# Substitutions in a nanobody against a helix-turn-helix protein

The target was a helix-turn-helix domain-containing protein from Actinomycetes: MTRSNARRVVIGSMTIEDVMADLGIARSTFYEWRAKNRAPRCRRLPNGKIRVRIADYESWLDSLSEEAA

The starting binder was a nanobody: QVQLVESGGGLVQAGGSLRLSCAASGRTSSIRVMGWFRQAPGKEREFVAAITRSLGSTYYADSVKGRFTISRDNAKNTVYLQMNSLKPEDTAVYYCAASIKYLDYIEEESFDYWGQGTQVTVSS

Structure prediction before any mutation:
Amino acid sequence: MTRSNARRVVIGSMTIEDVMADLGIARSTFYEWRAKNRAPRCRRLPNGKIRVRIADYESWLDSLSEEAA
Amino acid sequence: QVQLVESGGGLVQAGGSLRLSCAASGRTSSIRVMGWFRQAPGKEREFVAAITRSLGSTYYADSVKGRFTISRDNAKNTVYLQMNSLKPEDTAVYYCAASIKYLDYIEEESFDYWGQGTQVTVSS
Repeated sequence: MTRSNARRVVIGSMTIEDVMADLGIARSTFYEWRAKNRAPRCRRLPNGKIRVRIADYESWLDSLSEEAA
Repeated sequence: QVQLVESGGGLVQAGGSLRLSCAASGRTSSIRVMGWFRQAPGKEREFVAAITRSLGSTYYADSVKGRFTISRDNAKNTVYLQMNSLKPEDTAVYYCAASIKYLDYIEEESFDYWGQGTQVTVSS
């Protein structure tokens, strides 16, 4: 077994409000991007709220980078 | 193709402070997460702290929260571990680690590259 500890550290998720604050954009802008498939991948919880995994957000941010040769 | 070199370890009295550094070289643009693990004699290597590249989100083991601070300088491809209020139980070899993956969980297996380690000894 590679794990000796039952407790693991979770990197976690962001709310839409966290993403909007990080990007400096309005909610309407976020949903426009989402409708055009230009937003980070989202997950919908059973209570209807939306979360964005930090892993997916960072991957999406990297996809926006101008290419560095 | 990533190399990690730790520095800043040493001997310090309990209650004291040390700052560890980890310099990355090579294909550093591929690094997504950097962190610190430690291993005391006769014990398994355990997580200490980690920081993500883009957001700079930080994560800590419960045993070090409030005492240790991880930070980074992306221009120098360097992460730091500021260790305050040190206790004898913090005595260990501290390893820098880097992952080229986008992670959901921080586990030893998630890290692709490791430094050689630096000794921290806290005397009472």

The target's site comprised a loop from Arg8 to Gly12, neighboring strand residues including Met14 and Arg53, and a helical face from Ile54 to Asp62. The binder met it mainly through its CDR2 and CDR3 loops. Numbering runs sequentially along each chain, without an antibody scheme. All structures and binding outcomes were computed rather than measured.

## Design 1

Changing binder arginine 53 to lysine and glutamate 107 to tryptophan compromised predicted affinity. Arg53 in CDR2 had only grazed target Glu58, and Glu107 in CDR3 had no steady partner. The variant yielded no reliable pose, which those sparse contacts did not explain.

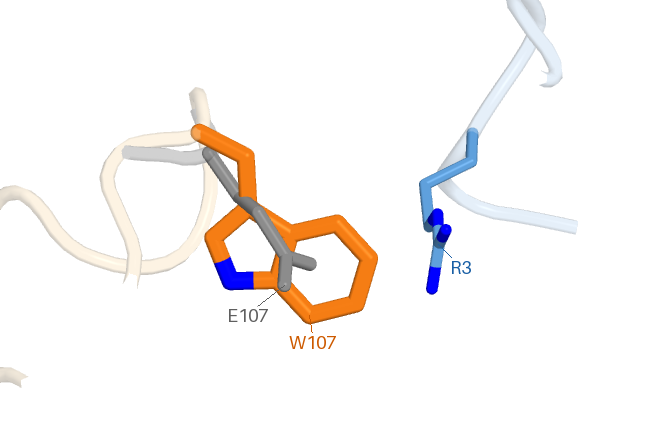
Glutamate 107 to tryptophan, overlaid on the earlier pose with target Arg3, showing the old side chain in gray, the new in orange and the target's residues in blue. Here and below, any dashes link polar atoms that lie close in one sampled model; only those that persist from model to model count as bonds in the text.

## Design 2

Substituting glycine 56 to tyrosine and isoleucine 106 to leucine was likely a major setback. Binder Ile106 had rested against target Val9 and Ile11, pairing its backbone with that of Val9. No dependable pose emerged, perhaps because leucine branches differently or because CDR2 needed glycine's flexibility.

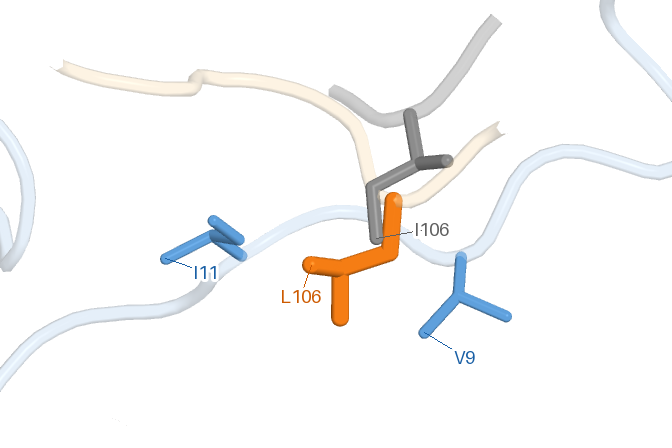
Isoleucine 106 to leucine, with target Val9 and Ile11.

## Design 3

Applied to the starting design, serine 57 to tryptophan, tyrosine 59 to valine and tyrosine 105 to phenylalanine strongly favored predicted binding. Binder Ser57 had merely brushed target Ile54. Tryptophan packed against target Met14 and Ile54 and hydrogen-bonded to the backbone of Ile11, a role binder Tyr59 had previously filled.

Binder Val59 still touched target Val9 and Ile11, and Phe105 kept the contacts with target Arg8 and Val10. Nearby, binder Thr52 gained packing on target Glu58, while Ser54 and Leu55 lost some of theirs. Tryptophan plausibly suited this hydrophobic patch by combining a broad ring with a hydrogen-bond donor, though its contribution was not isolated. All three substitutions were carried forward.

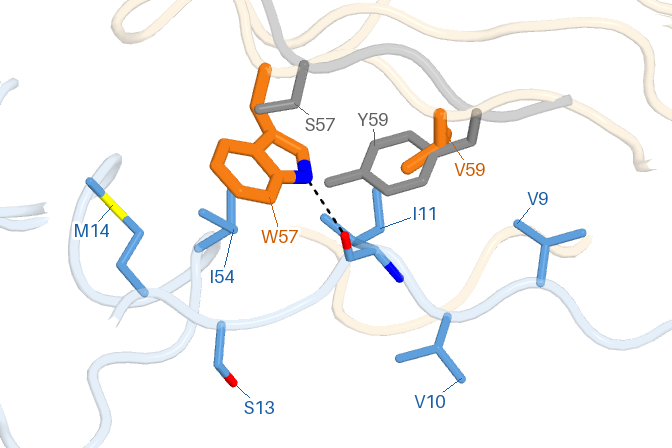
Tyrosine 59 to valine and serine 57 to tryptophan, with target Val9, Ile11, Met14 and Ile54.

## Design 4

With design 3 as the baseline, aspartate 104 to arginine and phenylalanine 105 to valine sharply lowered predicted affinity. Binder Asp104 had formed a salt bridge with target Arg53, so arginine would bring like charges together. Valine also offered less surface to target Arg8 and Val10. The complex could not be modelled with confidence.

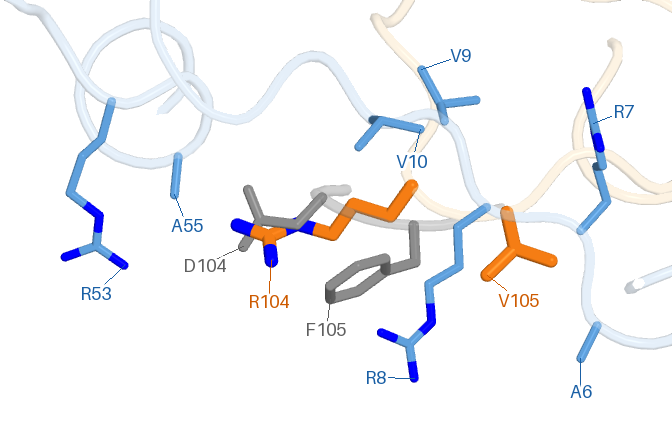
Aspartate 104 to arginine and phenylalanine 105 to valine, with target Arg8, Val10 and Arg53.

## Design 5

Together, arginine 32 to lysine, glycine 56 to proline and phenylalanine 105 to tyrosine were likely very detrimental to binding. Binder Arg32 in CDR1 had formed a salt bridge with target Asp62. Lysine keeps the charge with less reach, and proline restricts the backbone, so either might explain why the pose became uncertain.

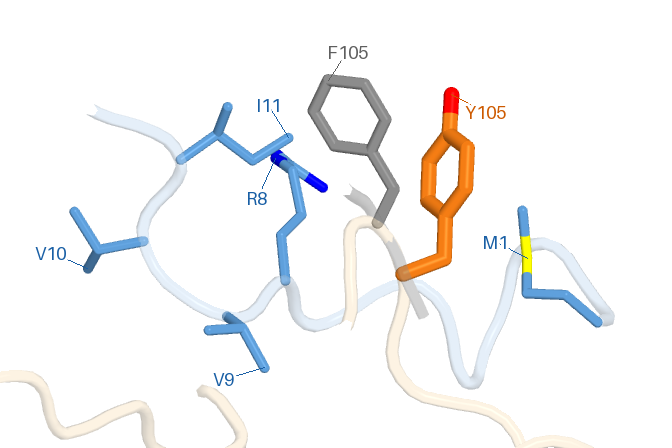
Phenylalanine 105 to tyrosine, with target Arg8 and Val10.

## Design 6

Changing threonine 52 to alanine, leucine 103 to phenylalanine and phenylalanine 105 to tyrosine severely compromised predicted affinity. Alanine lacks the hydroxyl that suited binder Thr52 to hydrogen bonding with target Glu58. Binder Leu103 had only skimmed target Ile11 and Ala55, and no credible pose showed where a ring would fit.

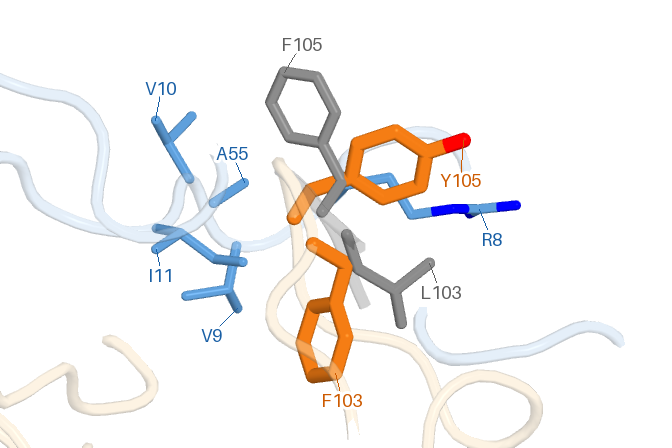
Phenylalanine 105 to tyrosine and leucine 103 to phenylalanine, with target Val10, Ile11 and Ala55.

## Design 7

Substituting binder threonine 52 to arginine and arginine 53 to histidine was likely a large step backward, and gave no reliable pose. Arginine might seem a natural partner for target Glu58, but threonine already lay against that residue, perhaps leaving no room for a long side chain.

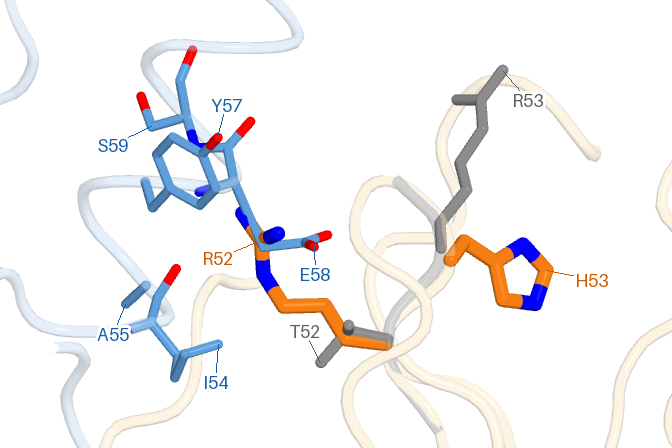
Threonine 52 to arginine and arginine 53 to histidine, overlaid on the earlier pose with target Ile54 and Glu58.

## Design 8

Applied to the best design so far, serine 54 to leucine, glycine 56 to leucine and leucine 103 to methionine strongly disfavored predicted binding. Binder Ser54 had sat against target Leu61, hydrogen-bonding to Glu58 and Asp62. The placement became uncertain, possibly because the added leucines crowded CDR2 against the helix.

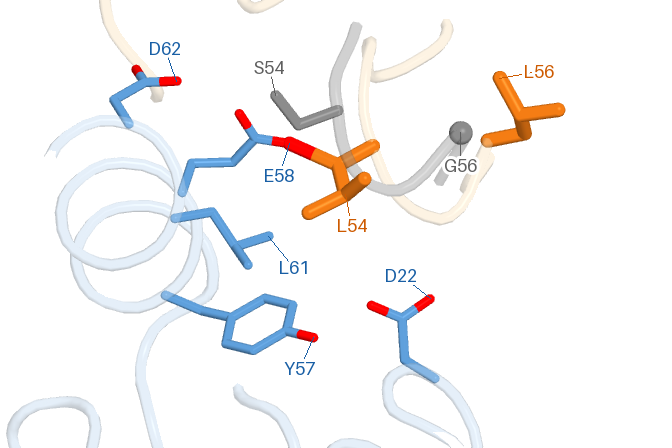
Serine 54 to leucine and glycine 56 to leucine, with target Glu58, Leu61 and Asp62.

## Design 9

With design 3 as the baseline, tryptophan 57 to serine, aspartate 104 to serine and phenylalanine 105 to tyrosine greatly lowered predicted affinity. This removed both the ring covering target Met14 and Ile54 and the charge facing target Arg53. Either loss could account for the lack of a dependable pose.

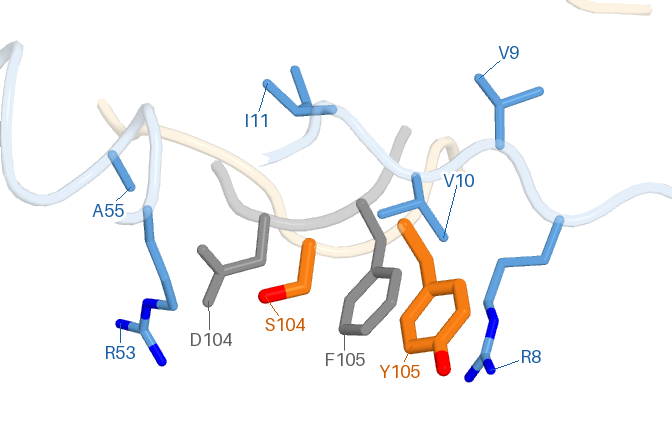
Aspartate 104 to serine and phenylalanine 105 to tyrosine, overlaid on the earlier pose with target Arg8, Val10 and Arg53.

## Design 10

Leucine 55 to methionine, phenylalanine 105 to tyrosine and isoleucine 106 to valine were likely detrimental relative to the best design so far. Binder Met55 kept leucine's contacts and also reached target Asp22, and Val106 kept those of isoleucine. However, binder Tyr105 no longer packed on target Val10, binder Val59 left target Ile11, and binder Trp57 traded packing on target Met14 for Ile11. The hydrophobic losses may have outweighed the gains.

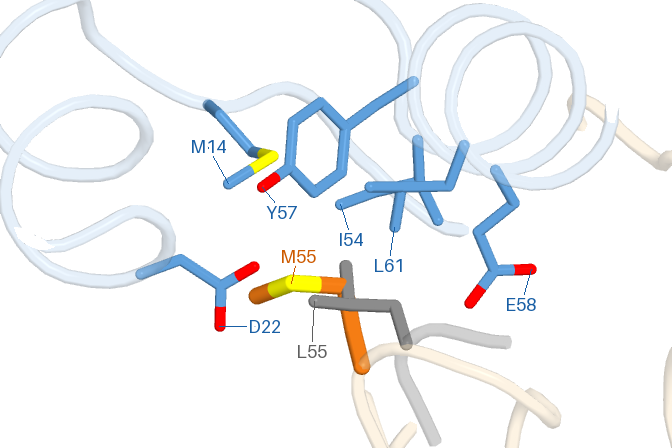
Leucine 55 to methionine, with target Met14, Asp22 and Tyr57.

## Design 11

Changing tyrosine 102 to tryptophan and isoleucine 106 to methionine badly compromised predicted affinity. Binder Tyr102 had lain across target Ala55, Glu58, Ser59 and Asp62, hydrogen-bonding to the last. Tryptophan is bulkier and lacks a hydroxyl, while methionine lacks isoleucine's compact branching. Either could have left the pose unresolved.

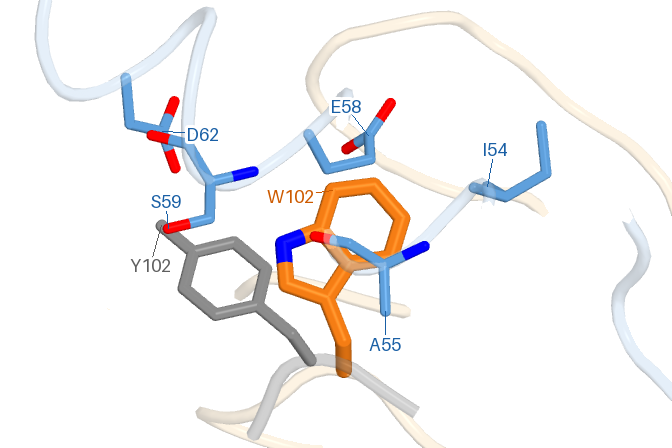
Tyrosine 102 to tryptophan, overlaid on the earlier pose with target Ala55, Glu58, Ser59 and Asp62.

## Design 12

Substituting glycine 56 to tyrosine, leucine 103 to aspartate and aspartate 104 to asparagine was likely a major setback. Asparagine resembles aspartate in shape but cannot form the salt bridge with target Arg53. No trustworthy pose emerged, so an acid one position earlier apparently did not compensate, although losing binder Gly56 confounded the comparison.

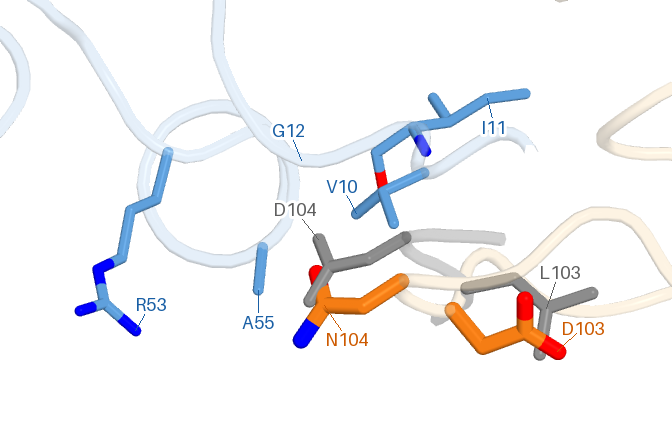
Aspartate 104 to asparagine and leucine 103 to aspartate, with target Ile11, Arg53 and Ala55.

## Design 13

Applied to the best design so far, serine 54 to tyrosine and glutamate 107 to aspartate strongly disfavored predicted binding. Binder Tyr54 retained the hydrogen bonds and packed on target Glu58, Leu61 and Asp62, while binder Asp107 grazed target Arg8. Yet binder Ile106 lost its packing on target Val9. Extra bulk at the helix may have loosened the fit along the loop.

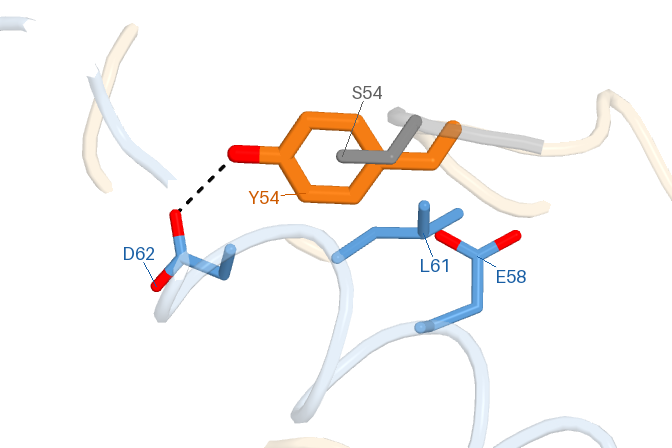
Serine 54 to tyrosine, with target Glu58, Leu61 and Asp62.

## Design 14

With design 3 as the baseline, threonine 52 to lysine and valine 59 to phenylalanine sharply lowered predicted affinity, leaving no reliable pose. A long, positive side chain again replaced the threonine beside target Glu58. Tyrosine had fitted binder position 59 originally, but a ring there may have competed with binder Trp57 for space near target Ile11.

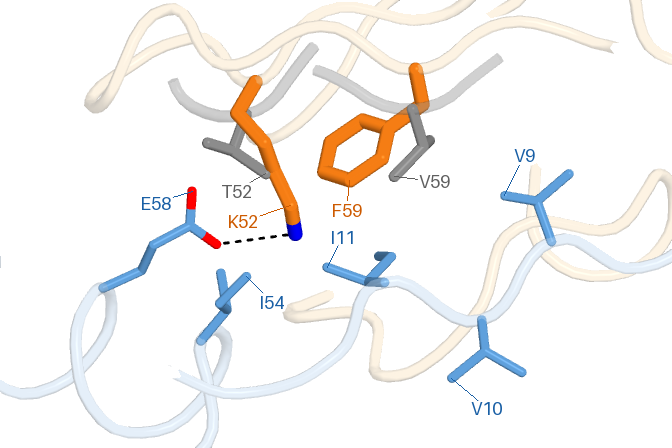
Threonine 52 to lysine and valine 59 to phenylalanine, with target Val9, Ile11 and Glu58.

## Design 15

Binder arginine 53 to lysine and aspartate 104 to threonine were likely very detrimental to binding. The unresolved pose was consistent with another loss of the salt bridge to target Arg53, though the lysine had also appeared in the weaker design 1.

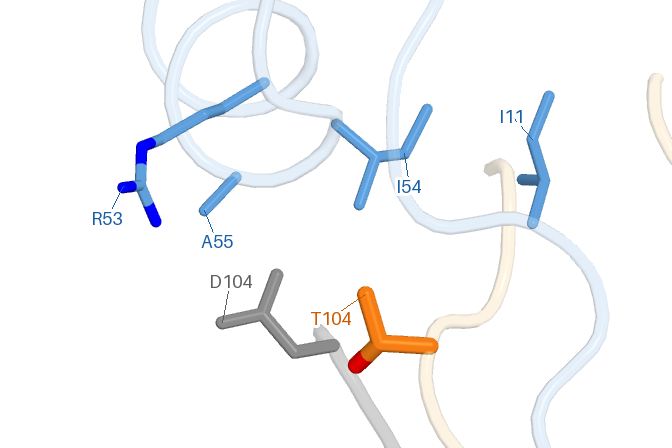
Aspartate 104 to threonine, with target Ile11 and Arg53.

## Design 16

Changing leucine 55 to valine, phenylalanine 105 to arginine and isoleucine 106 to lysine severely compromised predicted affinity, and the binder could not be placed reliably. Valine shortened the side chain facing target Met14 and Tyr57. The new positive charges probably suited neither target Arg8 nor the hydrophobic Val9, Val10 and Ile11.

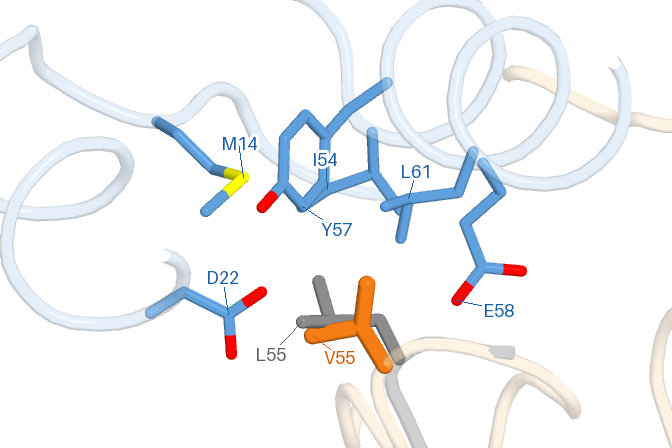
Leucine 55 to valine, with target Met14 and Tyr57.

## Design 17

Substituting serine 54 to alanine and leucine 55 to isoleucine was likely an improvement. Binder Ala54 gave up serine's contacts with target Leu61 and Asp62 but packed on Glu58, keeping its backbone hydrogen bond there. Binder Ile55 preserved leucine's contacts with target Met14, Tyr57 and Glu58. A snugger fit was possible, though the contacts did not clearly explain the gain. Both substitutions were kept.

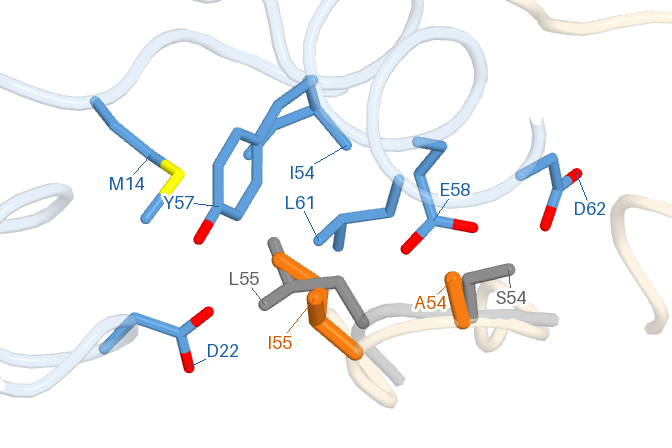
Leucine 55 to isoleucine and serine 54 to alanine, with target Met14, Tyr57, Glu58 and Asp62.

## What the predictions favored

Design 17 was the best overall and was predicted to bind far better than the start, with moderate confidence in its interface: QVQLVESGGGLVQAGGSLRLSCAASGRTSSIRVMGWFRQAPGKEREFVAAITRAIGWTVYADSVKGRFTISRDNAKNTVYLQMNSLKPEDTAVYYCAASIKYLDFIEEESFDYWGQGTQVTVSS

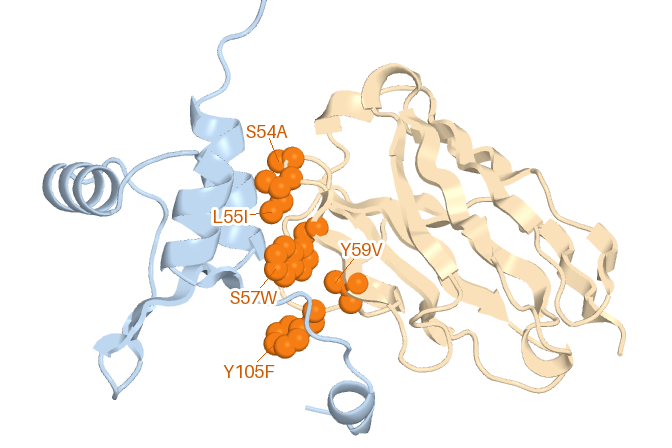
The final complex, with the target pale blue, the binder pale orange and side chains differing from the start as orange spheres.

Because substitutions always came in groups, preferences at single positions remained inferences. Along the target's loop and nearby Met14 and Ile54, the predictions favored hydrophobic binder residues: Ile55, Trp57, Val59, Phe105 and Ile106, supported by framework Phe47. Binder positions 104 and 106 also paired their backbones with the loop.

At the target's helix, they favored binder Thr52 and Tyr102 for hydrogen bonds to Glu58 and Asp62, with a small residue at binder position 54 and glycine at 56. Salt bridges joined binder Arg32 to target Asp62, binder Asp104 to target Arg53 and, in the final model, binder Glu107 to target Arg8.

The predictions argued against bulk at binder positions 52, 54 and 56, positive charge at 104 to 106, and any loss of the acid at 104.